# Fitting a minibinder to a greasy patch with a charged rim

An exposed hydrophobic patch poses a chemical problem. A binder has to cover it closely enough to exclude water, without stranding nearby charges that water was solvating. This site, on a putative pre-16S rRNA nuclease from a Vulcanimicrobiota bacterium, has nonpolar residues on strands and helices, bordered by a polar loop and charges of both signs.

Target sequence: MIMALDVGSRRIGVAIAQRGSQLAIPLATIERGSRRDDLAQIQRYLDSYAVDELVIGDPLTLAGERGVAARAMDSFVEEVRRIFGGAIHRVDERMTTAQATKTLIAADVSRRKRRGIVDRMAAALILETFLATRRFDS

The starting design was a minibinder of 66 residues: DEERREEEILQLADLLAQLLEDGGEEEDILAFMKNRMRERGFSPEEFERFRRLFAEAKRRRRRRRQ

Co-folded model of the target and the binder:
Amino acid sequence: MIMALDVGSRRIGVAIAQRGSQLAIPLATIERGSRRDDLAQIQRYLDSYAVDELVIGDPLTLAGERGVAARAMDSFVEEVRRIFGGAIHRVDERMTTAQATKTLIAADVSRRKRRGIVDRMAAALILETFLATRRFDS
Amino acid sequence: DEERREEEILQLADLLAQLLEDGGEEEDILAFMKNRMRERGFSPEEFERFRRLFAEAKRRRRRRRQ
């Protein structure tokens, strides 16, 4: 299985896909707490679904400031590396959150539900992007 | 290619049934999947087949847990 994370300041969107798939399923939204609690939740998903590849969105567009956000993301990825021995890939996530928001508005999802769901849908779009590149490599 | 699509629909439906428990989010997730399947070139008929297979897989998983 391949898993994607959309790492934001307050929430982490989680999506999953099978190898060779064109499509990803929005799985969960983690409300961020301590670093330890966040990693424990991620580890449970990685183990529960026998994940062998992890895809993490590059936050260049989410953070607004490259220096602080980039360092925080690098540190987070290093800690994930310590609990996950599979491949970790980085994908440019610019516009994926906006696209997910537009999709939810078109589907008439309430504003409150949008906050709870948009992150995992963004993670699914990130994973779709990765899967598209994988199909061309095979 | 049609055989690969059919296999993908079956696998996707079964995976979704494995991941989702009964709840209010099912409808929102299905709407998202419909949009993504359309964007990837699946027909409306293929989405309806996915939805039926998802419902069947969900019923089978409930029976096994009982």

All structures and outcomes here were computed, and none was measured. Each trial made several substitutions in the best design so far, called the reference.

## Helix 1 and the hydrophobic centre

Trial 1 set E8Q, L12M and M33V against the reference, and predicted binding was weaker. Binder Q8 kept a hydrogen bond to the backbone of target Q22 but lost the other bonds E8 had made to that loop. M12 still covered target L23 and I25, while the shorter V33 no longer reached I25. New packing against target I16 and Q18 apparently did not compensate.

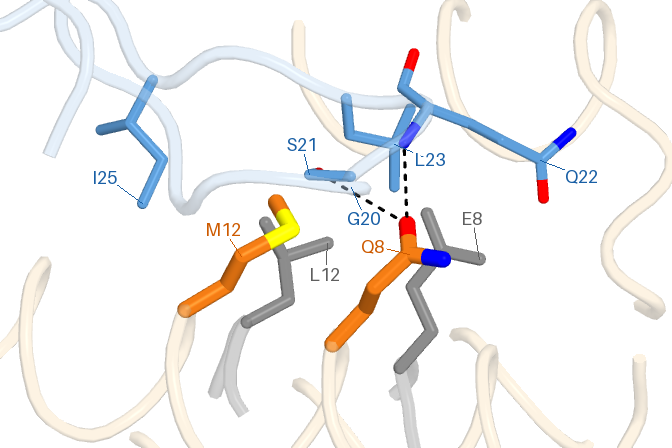
E8Q and L12M near target S21, Q22, L23 and I25, with old side chains gray, new ones orange and target residues blue. Throughout, dashed lines are the polar contacts of just the one model drawn; the text follows the consensus of the predictions, so the two can differ.

Carrying L15A, F32I and M33K in trial 2, the binder was predicted to interact far more weakly, and no reliable complex emerged. Binder F32 had nestled among target P26, T103, M121, A124 and L125, L15 had covered target M1 and I25, and M33 had also met I25. Shrinking two hydrophobic side chains and charging another plausibly undermined this nonpolar surface.

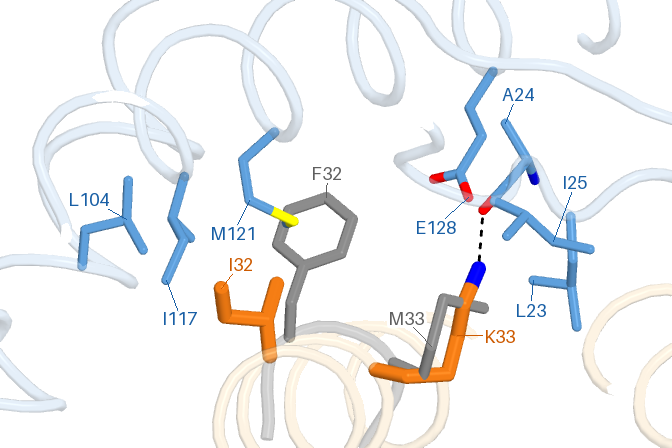
F32I and M33K near target L23, I25, I117 and M121.

Trial 3 combined E8T, Q11T and D28Q, and the expected consequence for binding was a loss. Binder T11 gained packing against target Q18, but T8 made none of the glutamate's hydrogen bonds. Neutral Q28 stayed against target I117 while giving up V109 and the salt bridge to K113, so polar contacts weakened at both ends of the site.

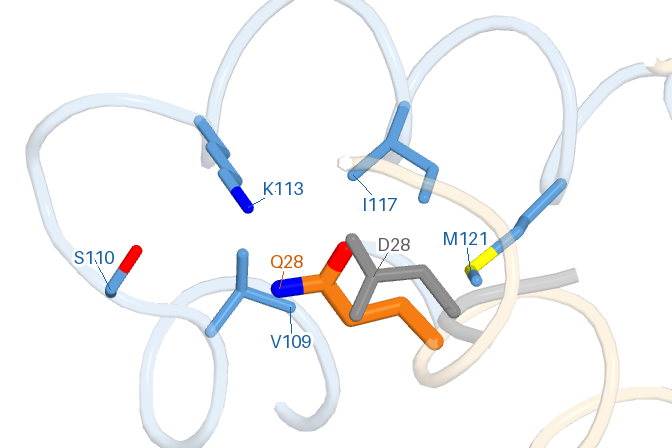
D28Q near target V109, K113 and I117.

With R4Y, E8N and F42W, trial 4 likely ranked below the reference as a binder. Binder position 4 had no lasting contact before or after, and W42 rested on target L23 as the phenylalanine had. The clearest change was at N8, which only grazed target S21 and no longer bonded to Q22.

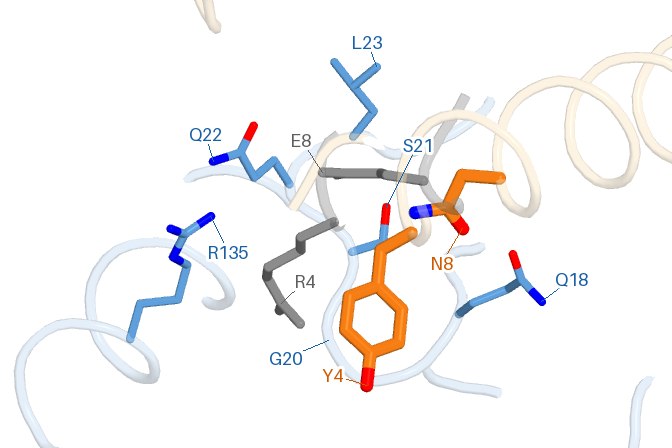
E8N and R4Y near target S21, Q22 and R135.

## The charged rim

Computationally, the trial 5 binder, with E8Q, R36Y and R40K, bound far less favorably and had no dependable placement. Binder R36 and R40 had both paired with target E128, while lying against L125 and L23 respectively. Lysine preserves a positive charge but tyrosine does not, which makes position 36 a reasonable suspect, though the accompanying changes prevented a firm assignment.

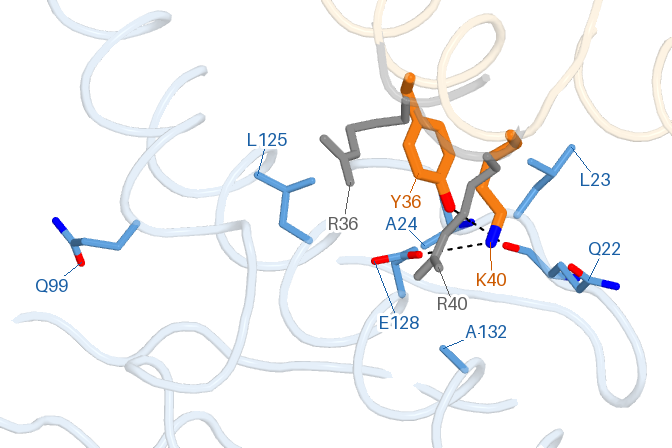
R36Y and R40K near target L23, L125 and E128.

For E8R, E25Q and F32M in trial 6, binding was expected to fall sharply. Without a trustworthy complex, only the old contacts offered clues. The substitutions reversed the charge beside target Q22, removed the acid paired with target R120, and replaced the central aromatic ring with a flexible chain.

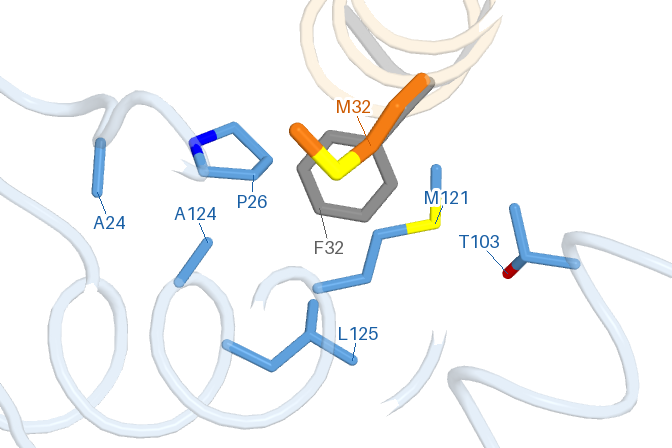
F32M, laid onto the earlier design's pose, near target P26, T103, M121, A124 and L125.

Trial 7 set R4Y, Q11S and R40H against the reference, and predicted binding was about the same. Binder H40 traded the salt bridge to target E128 for a hydrogen bond and packed against Q22, L23 and E128. Y4 bonded to the backbone of target G20, while S11, like the glutamine, only brushed target Q18. A salt bridge at position 40 thus seemed replaceable in this setting. The starting design remained the reference.

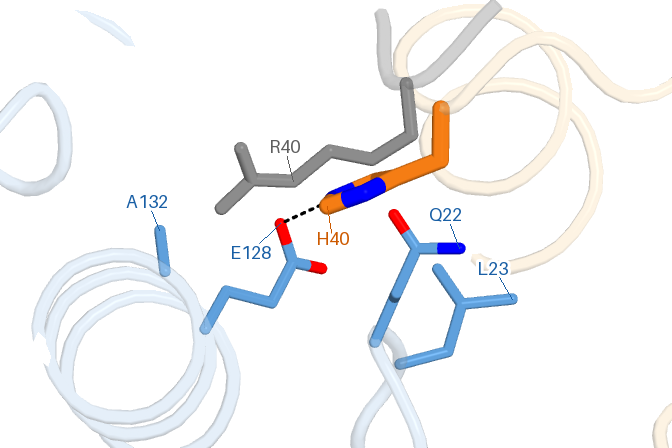
R40H near target Q22, L23 and E128.

Carrying E8Y, D28M and M33W in trial 8, the binder formed a far weaker predicted interaction, with no well-defined arrangement. The acids that had engaged target Q22 and K113 were both gone, and a bulky indole replaced the methionine beside target I25. Lost polar pairing and crowding were both plausible causes.

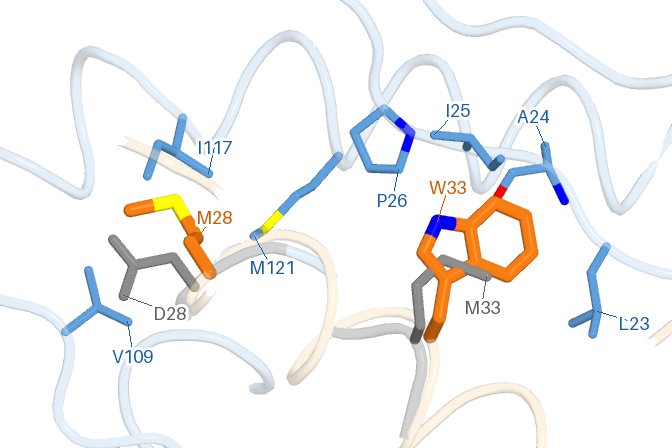
D28M and M33W, laid onto the earlier design's pose, near target I25, V109 and I117.

## Around the hydrophobic strand

Trial 9 brought L19A, M33A and R36Q, and the expected consequence was a large loss of binding. Binder L19 had covered target I25, L27 and Y49, M33 had touched I25, and R36 had paired with target E128. Packing and charge were removed together, and no credible complex remained to show which mattered more.

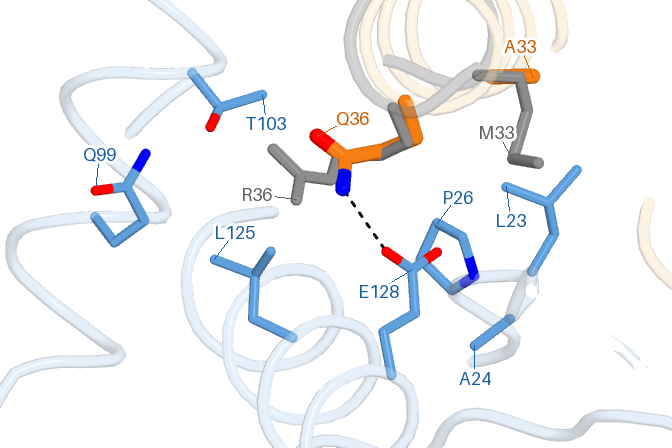
R36Q and M33A near target L23, L125 and E128.

With L19F, A31E and R36A, trial 10 likely ranked below the reference. Binder F19 kept target L27 and Y49 but exchanged I25 for I16, and E31 found no lasting partner. A36 lost both the salt bridge to target E128 and the packing on L125. Elsewhere, binder M37 gained target L23, but M33 slipped off I25 and E8 loosened its hold on Q22.

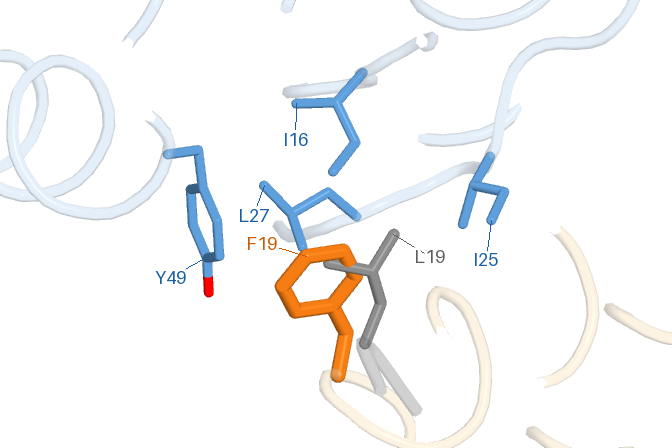
L19F near target I16, I25, L27 and Y49.

Computationally, the trial 11 binder, with E8D, L19A and E25D, bound more favorably than the reference. Binder D8 still hydrogen-bonded to target Q22, and D25 kept the salt bridge to R120 while adding packing against I117 and R120. A19 barely reached the leucine's old partners, but binder L15 gained target I16 and Y49, and Q11 gained target Q18. Shorter side chains may have let the binder settle closer, though no single substitution could be credited. All three were carried forward into the new reference.

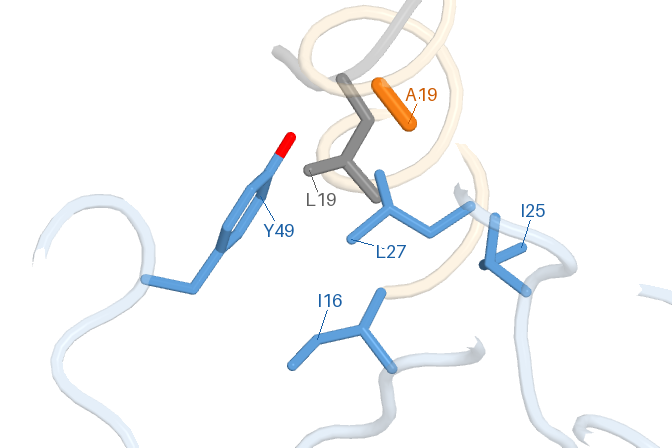
L19A near target I16, I25, L27 and Y49.

For L16G, I29V and R36L in trial 12, binding was expected to drop steeply, and the binder could not be placed with confidence. Binder L16 and I29 had covered target I25 and P26. Glycine removes a side chain and tends to destabilize helices, while valine shortens the reach. Leucine at 36 might suit target L125 but cannot pair with E128.

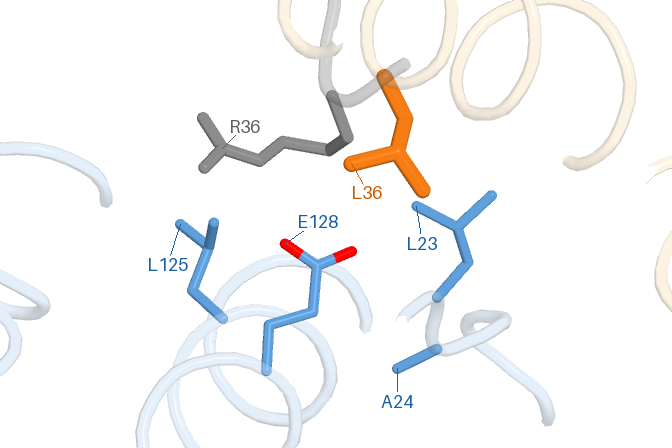
R36L near target L23, L125 and E128.

## The connecting loop and helix 2

Trial 13 set R4Y, D25Y and M33V against the reference, and predicted binding was essentially unchanged. Binder Y25 kept target I117 but lost the salt bridge to R120, V33 only skimmed target I25, and binder R40 lost its bridge to E128. Replacing R4 removed a positive charge close to target R135, and that relief may have offset the losses. None of these substitutions was kept.

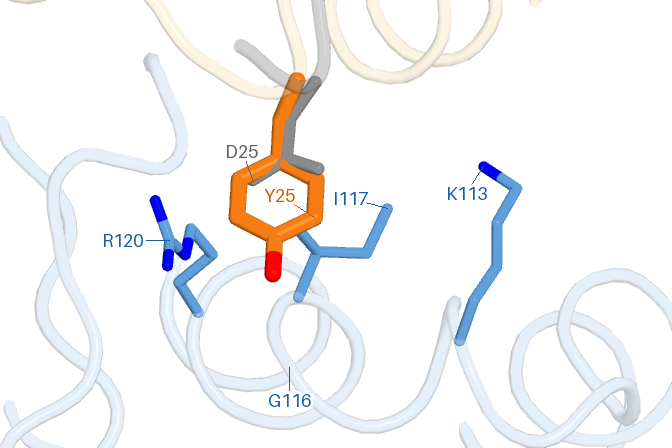
D25Y near target K113, I117 and R120.

Carrying F32Y, M37Q and R40K in trial 14, the binder was predicted to interact far more weakly and found no convincing pose. Tyrosine brought a hydroxyl to the largely nonpolar pocket around target M121, A124 and L125, where burying it could be costly. Glutamine also made binder position 37 polar, where methionine had packed against target L23. K40 at least conserved the charge facing E128.

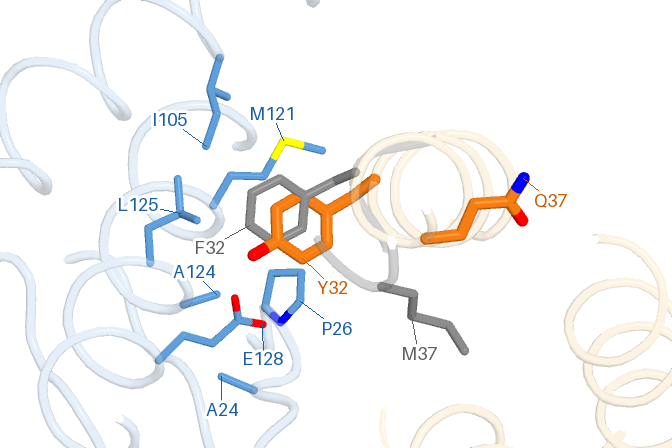
F32Y and M37Q near target P26, M121, A124 and L125.

Trial 15 combined D8Q, D28E and R40K, and the expected consequence for binding was a gain. Binder Q8 kept a hydrogen bond to target Q22 but lost the one to its backbone. E28 preserved the K113 salt bridge and the packing on target V109, K113 and I117, while K40 preserved the contacts with target L23 and E128. These nearly unchanged contacts did not explain the improvement. All three substitutions joined the reference, including two residues, Q8 and K40, seen earlier in poorer variants.

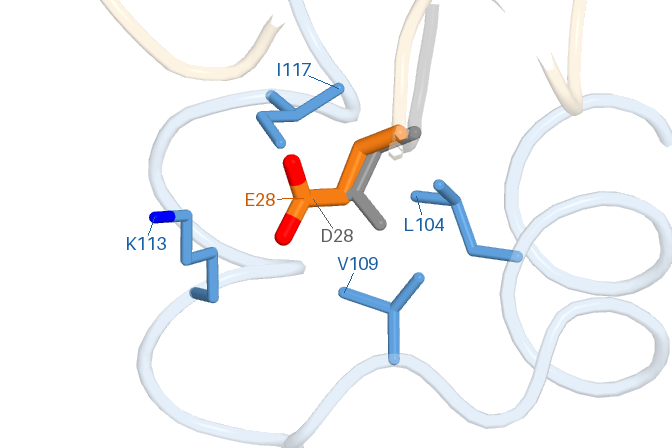
D28E near target V109, K113 and I117.

With L20F, N35I and R36Q, trial 16 likely ranked below the reference as a binder. Binder I35 extended its packing from target T103 to A106 and A107, and F20 grazed target P26. However, Q36 left target L125 and offered E128 only a hydrogen bond, and binder K40 lost its salt bridge too. The added nonpolar contact apparently could not make up for leaving E128 without a countercharge.

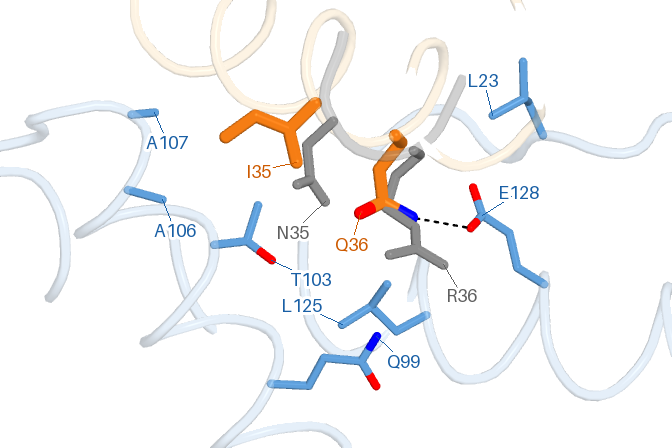
R36Q and N35I near target T103, A106, A107, L125 and E128.

## What this site asks of a binder

The best design came from trial 15. It differed from the start by E8Q, L19A, E25D, D28E and R40K, and had a confidently modelled interface and better predicted binding.

Final sequence: DEERREEQILQLADLLAQALEDGGDEEEILAFMKNRMREKGFSPEEFERFRRLFAEAKRRRRRRRQ

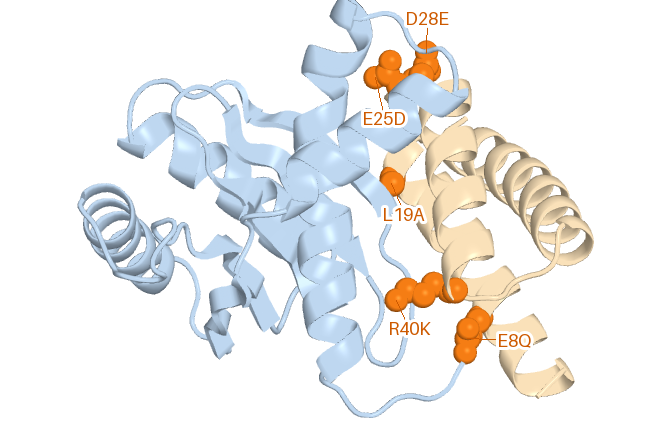
The final complex, with the target pale blue, the binder pale orange and side chains that differ from the start as orange spheres.

The predictions favored phenylalanine at binder position 32, against target P26, M121, A124 and L125, and arginine at 36, spanning target L125 and E128. Every variant that replaced either fared worse, though always with other substitutions present. Around them, binder L12, L15, L16, I29, M33 and F42 provided nonpolar cover for target L23, I25 and P26, while alanine sufficed at 19.

At the rim, the predictions favored an acid at binder position 28 for target K113, and a side chain at 8 that could hydrogen-bond to target Q22. Aspartate at 25 and lysine at 40 complemented target R120 and E128, although those positions tolerated other residues in some combinations. The changes to avoid were reshaping the ring at 32 or making it polar, neutralizing 28 or 36, and stripping several hydrophobic contacts at once.